# Reading a minibinder's interface with a PIN domain

A single tryptophan stands out at this binding site, set in a loop amid a surface of arginines and hydrophobic helical residues. It belongs to our target, a PIN domain-containing protein from Oxalobacteraceae.

Target sequence: MPPTVYLDTSVILHLADPPSPNPIIRACQQLTQLWWDTRCDATNTFVSEYVIAEIKRGDPLSMARRLRKIDFLPRLPDGGRTEGIAELLICGGGLNARAMRSAEHIACAAQNRSEILLTWNCRDIANAGQFRLLRILINAQRLHLPELVTPFELMENRYENI

The binder has 63 residues, arranged as two helices joined by a loop.

Starting design: MTRRERRVLLEAEIAYEKLMAAAEQIIDDGLGDLDDDEYNAALLRRMRPYEAEVERRAREAAR

Computed backbone of the complex, before any changes:
Amino acid sequence: MPPTVYLDTSVILHLADPPSPNPIIRACQQLTQLWWDTRCDATNTFVSEYVIAEIKRGDPLSMARRLRKIDFLPRLPDGGRTEGIAELLICGGGLNARAMRSAEHIACAAQNRSEILLTWNCRDIANAGQFRLLRILINAQRLHLPELVTPFELMENRYENI
Amino acid sequence: MTRRERRVLLEAEIAYEKLMAAAEQIIDDGLGDLDDDEYNAALLRRMRPYEAEVERRAREAAR
Repeated sequence: MPPTVYLDTSVILHLADPPSPNPIIRACQQLTQLWWDTRCDATNTFVSEYVIAEIKRGDPLSMARRLRKIDFLPRLPDGGRTEGIAELLICGGGLNARAMRSAEHIACAAQNRSEILLTWNCRDIANAGQFRLLRILINAQRLHLPELVTPFELMENRYENI
Repeated sequence: MTRRERRVLLEAEIAYEKLMAAAEQIIDDGLGDLDDDEYNAALLRRMRPYEAEVERRAREAAR
């Protein structure tokens, strides 16, 4: 049974944006595309209104390309509690106030019981230094913290059976 | 696993190591609260010394 996967905006950017001139970023883009082509199950892969809103803040050409990439993916609902949970993640010290959009992604994924939050945001989301506190704050809401991972970690078959 | 998949995974392993190290160093330097543009610039600066090595290793993996 494939796990449910929430894609944050950074993953969409890696899939839809032109190849980076930076070889490190370009390798990450290629890996993300490989995951998309070989492991992604569109029936269990989701974006949210928060992702859509972030894409819409970009320039029109980039926005159109990015939206086309994800057009067929199901969208998760706001969940009603997402903003409140995001505020708790910040007030509880799990994330800096600057990272409200990251808090919204985590909150939305948890509210919707996503098993994996897939991201390239290593500052605010895929940051192991914060996992313990984030888990405590989410568990206090009677939810489970999704696995906060990058496409590299996912492609190493570590999460094949989740 | 195909030859392409192996190449992509090997390139990504090297690149991921450098990306994570750079991101971790920014946080350890107390710079985790930079705005997004400044953070991205800091990330790129810390990755720059390794770009040639990553590209070289990627070419070697593509046999």

All structures here are computed, so every effect on binding is a prediction rather than a measurement.

At the outset, the binder's first helix lies against target L31, L34, W120 and F152. Its loop meets target N96, R98 and R123, and its second helix runs from R123 to target P23 and I24. Each trial mutates the current lead, initially the starting design.

## Trial 1: R4->L, D33->Y, Y39->D

What happens if the loop's aspartate and a second-helix tyrosine trade identities, while R4 becomes leucine? Predicted binding is sharply reduced. Binder D33 originally hydrogen-bonds to target N96 and pairs with R98, while Y39 rests against target R123. The variant cannot be placed reliably, so blaming these losses is an inference.

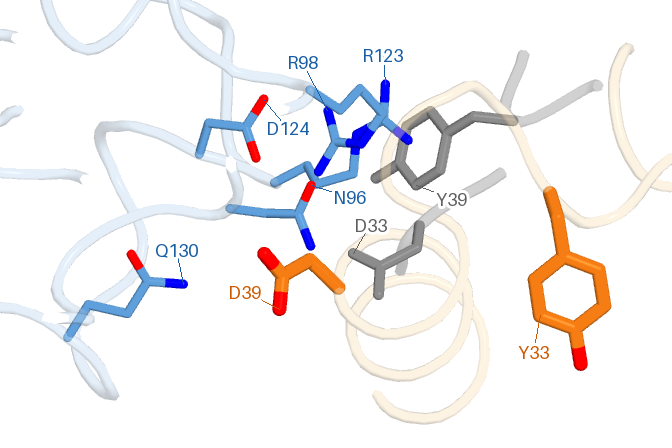
D33->Y and Y39->D overlaid on the earlier pose, with old side chains gray, new ones orange, and target residues including N96, R98 and R123 blue. Throughout, dashed lines are the polar contacts of just the one model drawn; the description keeps to bonds found in a majority of the models.

## Trial 2: G32->D, M47->L, E51->L

How about an aspartate in the loop and two leucines in the second helix? This is expected to hurt badly. The backbone hydrogen bonds from binder position 32 to target R98 and R123 disappear, perhaps because the loop needs glycine's flexibility. L47 loses target I25, L51 trades a hydrogen bond to target N22 for contact with I24, and the whole binder shifts.

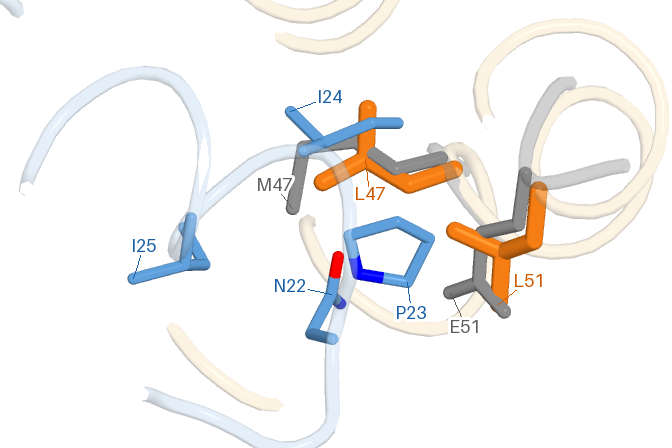
E51->L and M47->L beside target N22, P23, I24 and I25.

## Trial 3: Y39->D, V54->M

Suppose only the second helix changes? The predicted effect is strongly negative. Binder Y39 normally leans on target R123 and V54 on target I24, but no dependable arrangement emerges for the variant. Aspartate could attract arginine, yet it may be a poor substitute for a broad ring.

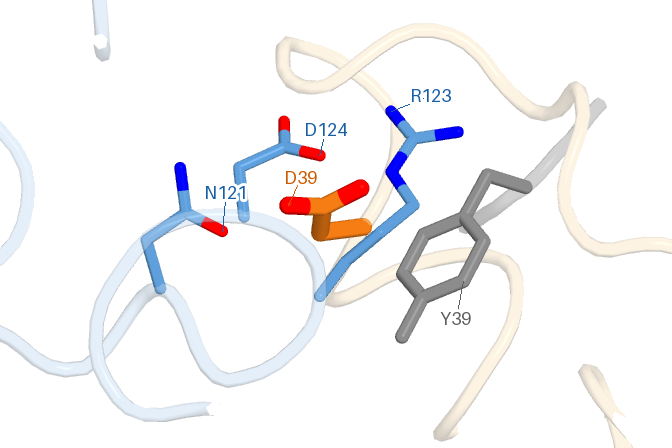
Y39->D overlaid on the earlier pose, near target N121, R123 and D124.

## Trial 4: R4->K, L19->V

What do two conservative mutations in the first helix do? They are predicted to diminish binding greatly. Binder R4 has little contact to lose, but L19 reaches target W120, whereas the shorter valine only grazes target I24. Losing the tryptophan contact is the likelier cause.

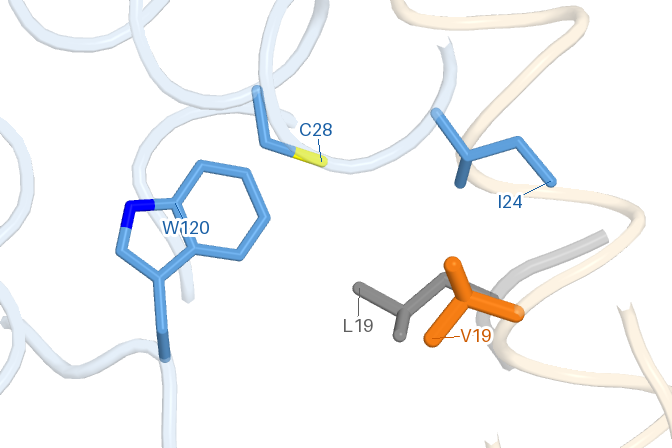
L19->V with target I24, C28 and W120.

## Trial 5: V8->A, I27->A, E51->R

What follows from two alanines in the first helix and an arginine in the second? Predicted binding is much reduced. In the current lead, V8 nestles among target Q30, L31 and L34, E51 hydrogen-bonds to target N22, and I27 is peripheral. Without a trustworthy model of the new complex, their contributions stay unresolved.

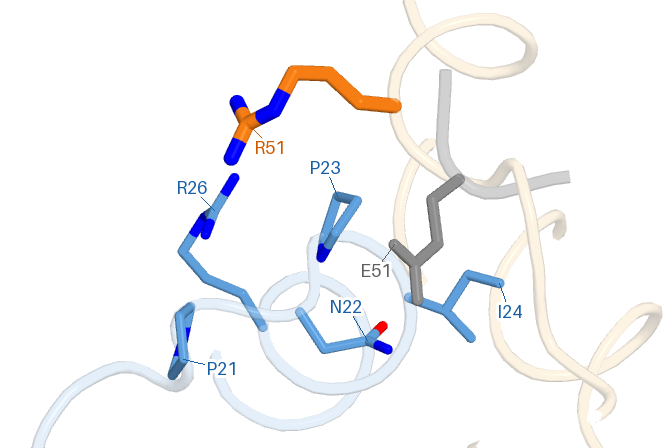
E51->R overlaid on the earlier pose, near target N22, P23 and R26.

## Trial 6: E5->F, D36->M

What if one acid in each helix turns hydrophobic? The pair is expected to hurt severely. Binder F5 extends beyond target L34 to T38, M155 and Y159, but M36 gives up the salt bridge to target R123, and the binder's loop loses hydrogen bonds to R123 and N96. Extra packing apparently cannot repay damage to this polar network.

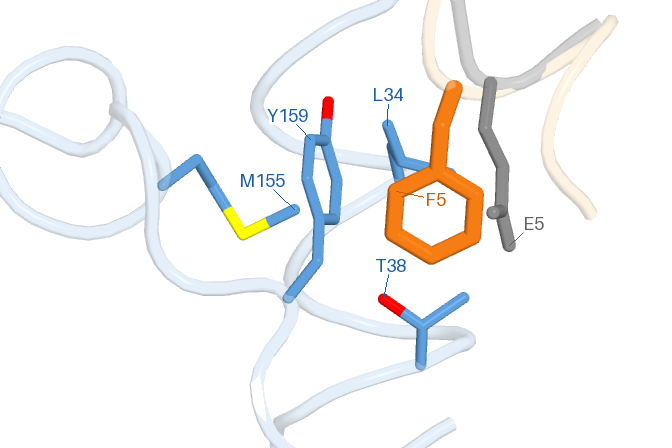
E5->F among target L34, T38, M155 and Y159.

## Trial 7: E51->L, V54->L

How do leucines on neighboring turns of the second helix fare? Their predicted effect is heavily negative. Binder L51 touches target N22, P23 and I24 but cannot keep the hydrogen bond, and position 54 moves from I24 to P23. Binder L19 also leaves target W120, suggesting that the disturbance spreads.

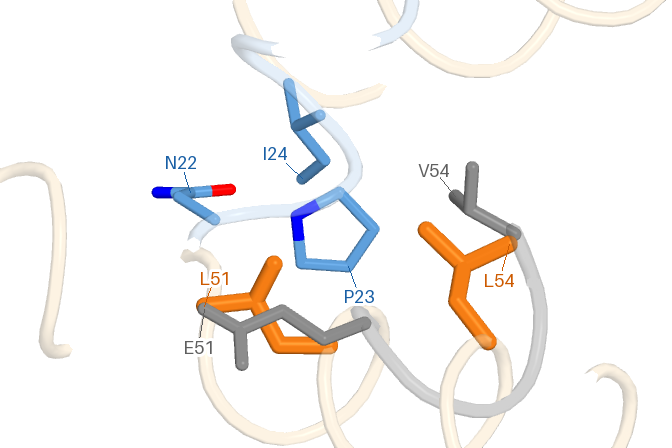
E51->L and V54->L against target N22, P23 and I24.

## Trial 8: A15->L, Y39->Q, E51->K

And a larger first-helix residue, with glutamine and lysine in the second helix? These are predicted to diminish binding steeply. Binder A15 sits against target I24, where leucine may crowd, and the other mutations remove the ring beside target R123 and the acid beside N22. The variant's placement is too uncertain to test these ideas.

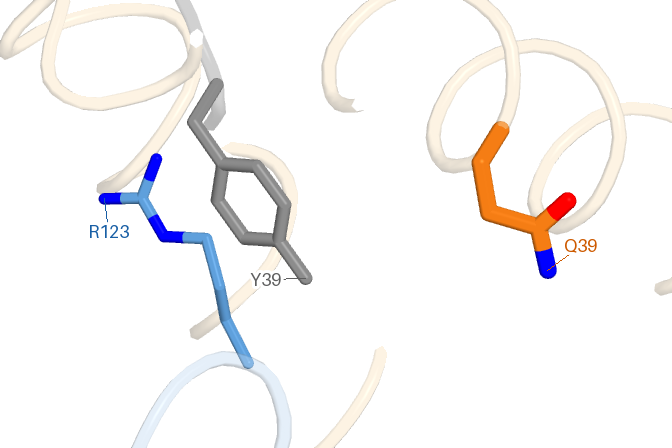
Y39->Q overlaid on the earlier pose, beside target R123.

## Trial 9: L9->R, E13->F

What comes of arginine and phenylalanine one turn apart in the first helix? Predicted binding is drastically reduced. Binder L9 skirts target L31, L34, F152 and M155, and E13 lies on F152. A charge may be unwelcome in that oily patch, though the variant yields no convincing complex to inspect.

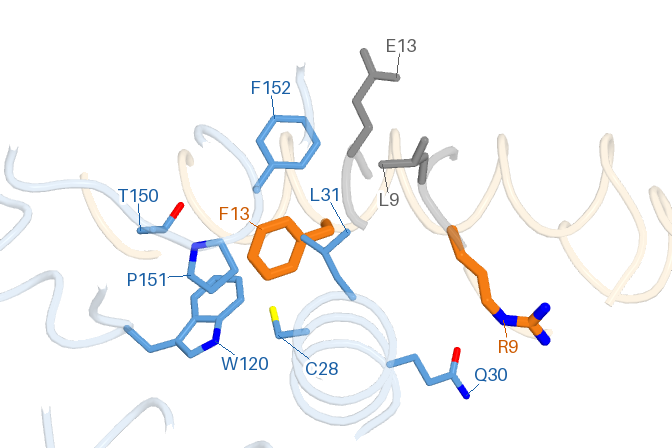
E13->F and L9->R overlaid on the earlier pose, near target L31, W120 and F152.

## Trial 10: E11->A, A12->G, E51->F

What if two first-helix residues shrink while the second helix gains a ring? The combination is predicted to boost binding, and it becomes the current lead. Binder F51 covers target N22, P23 and I24 in place of the old hydrogen bond. Leucine reaches the same residues in trial 7, so a flat ring may suit the proline better.

Meanwhile, A11 stays marginal, G12 loosens contact with target L31 and F152, and binder L9 settles onto target L34 and M155. No single mutation can claim the credit.

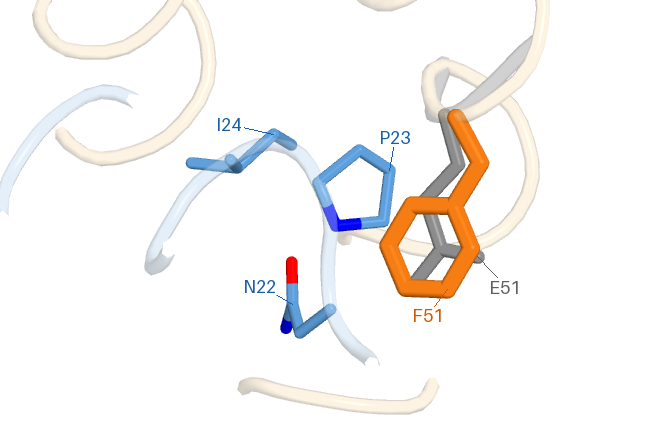
E51->F beside target N22, P23 and I24.

## Trial 11: E5->P, A11->M, F51->M

How does this lead respond to a proline and two methionines? They are expected to hurt considerably. Proline may disturb the first helix where E5 meets target L34, M11 adds bulk near target A27, and M51 removes the ring from target P23. These remain guesses, since the variant has no reliable docking position.

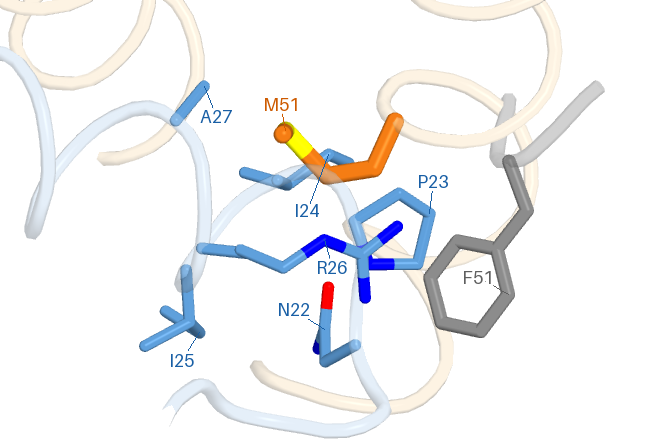
F51->M overlaid on the earlier pose, near target N22, P23 and I24.

## Trial 12: R4->L, V8->L

What about two leucines early in the first helix? Predicted binding is essentially unchanged, and the current lead stays. Binder L4 makes no lasting contact, and L8 only brushes target L31 and L34, where valine sits snugly. New contacts, from binder E5 to target T38 and binder L9 to target F152, may compensate.

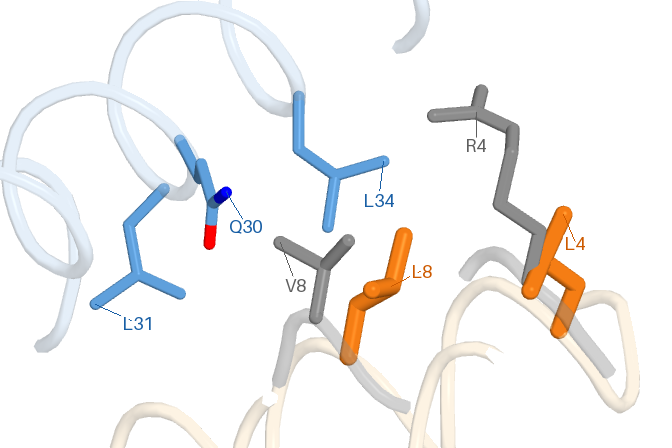
V8->L and R4->L with target Q30, L31 and L34.

## Trial 13: L9->F, E13->Q

Suppose first-helix positions 9 and 13 take phenylalanine and glutamine? Predicted binding is improved, and both mutations carry forward. Where L9 meets target L34 and M155, F9 reaches F152, M155, E156 and I162. Binder Q13 keeps the contact with F152 while shedding a charge near acidic target residues. Aromatic packing, less repulsion, or both could be responsible.

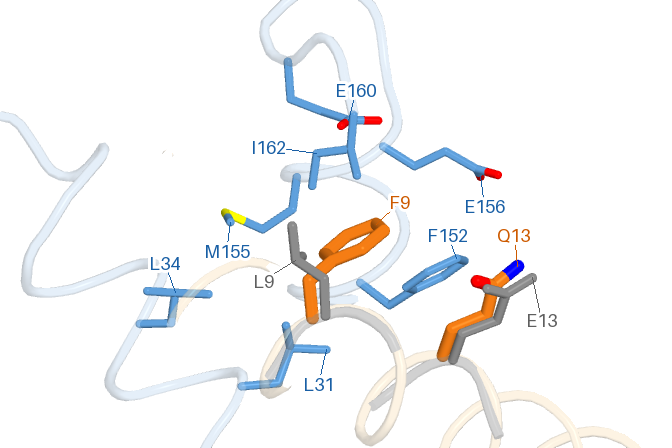
L9->F and E13->Q near target F152, M155, E156 and I162.

## Trial 14: R7->I, I27->Q, R63->Q

What do mutations at both ends of the first helix and at the binder's tail bring? The predicted effect is about neutral, so none is kept. Binder Q27 turns a glancing contact with target N127 into a hydrogen bond, which may merely replace one with water. Positions 7 and 63 remain off the interface.

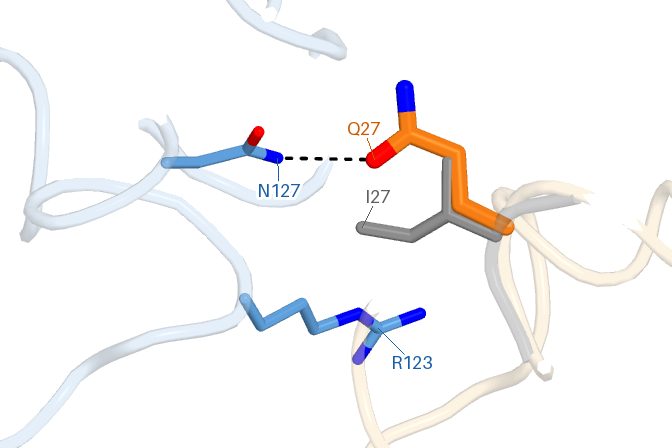
I27->Q with target R123 and N127.

## Trial 15: R4->E, R57->Q

What if each helix gives up an arginine? Predicted binding is roughly unchanged, and the current lead stands. Neither binder position holds onto the target before or after, which plausibly explains the tolerance.

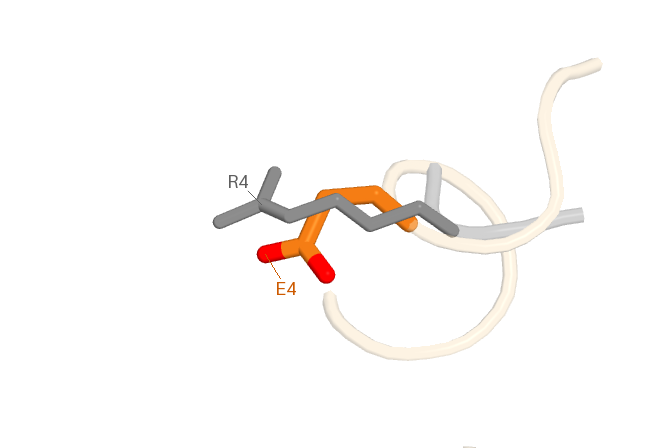
R4->E, with no target residue close enough to draw.

## Trial 16: R7->I, D28->E, A58->F

How do two first-helix mutations fare alongside a ring late in the second helix? The set is expected to help, and it becomes the current lead. Binder F58 reaches target P23 and A27, which alanine does not, and binder K18 gains contact with target I24. Positions 7 and 28 stay out of steady contact, making F58 the likeliest contributor, although it is never tested alone.

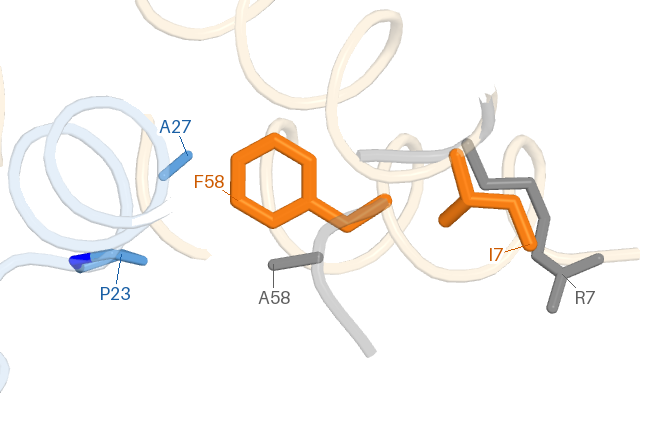
A58->F and R7->I, with target P23 and A27.

## The resulting design

The design from trial 16 is the best overall, with predicted binding greatly improved over the start. It carries R7->I, L9->F, E11->A, A12->G, E13->Q, D28->E, E51->F and A58->F.

Final sequence: MTRRERIVFLAGQIAYEKLMAAAEQIIEDGLGDLDDDEYNAALLRRMRPYFAEVERRFREAAR

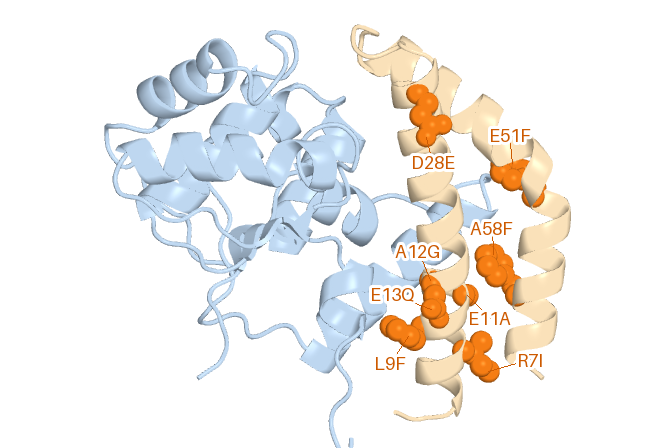
The final complex, with the target pale blue, the binder pale orange, and side chains that differ from the start as orange spheres.

## What does this target want from a binder?

The predictions favor aromatic rings on two patches: binder F9 against target F152 and M155, and binder F51 and F58 around target P23. Between those patches, they favor keeping binder L19 long enough to reach target W120. Binder Y16, never mutated, retains its hydrogen bond to target E153, while the nonpolar A15, M47 and V54 surround target I24.

Around target N96, R98 and R123, the models favor the binder's original arrangement: glycine at 32, aspartates at 33 and 36, and tyrosine at 39. They argue against trading this network for hydrophobic contact elsewhere, and against a positive charge at binder position 9 or 51. Variants with leucine or methionine at 51 also fare poorly, whereas positions 4, 7, 57 and 63 appear tolerant. Because every trial combines mutations, each of these preferences remains an inference.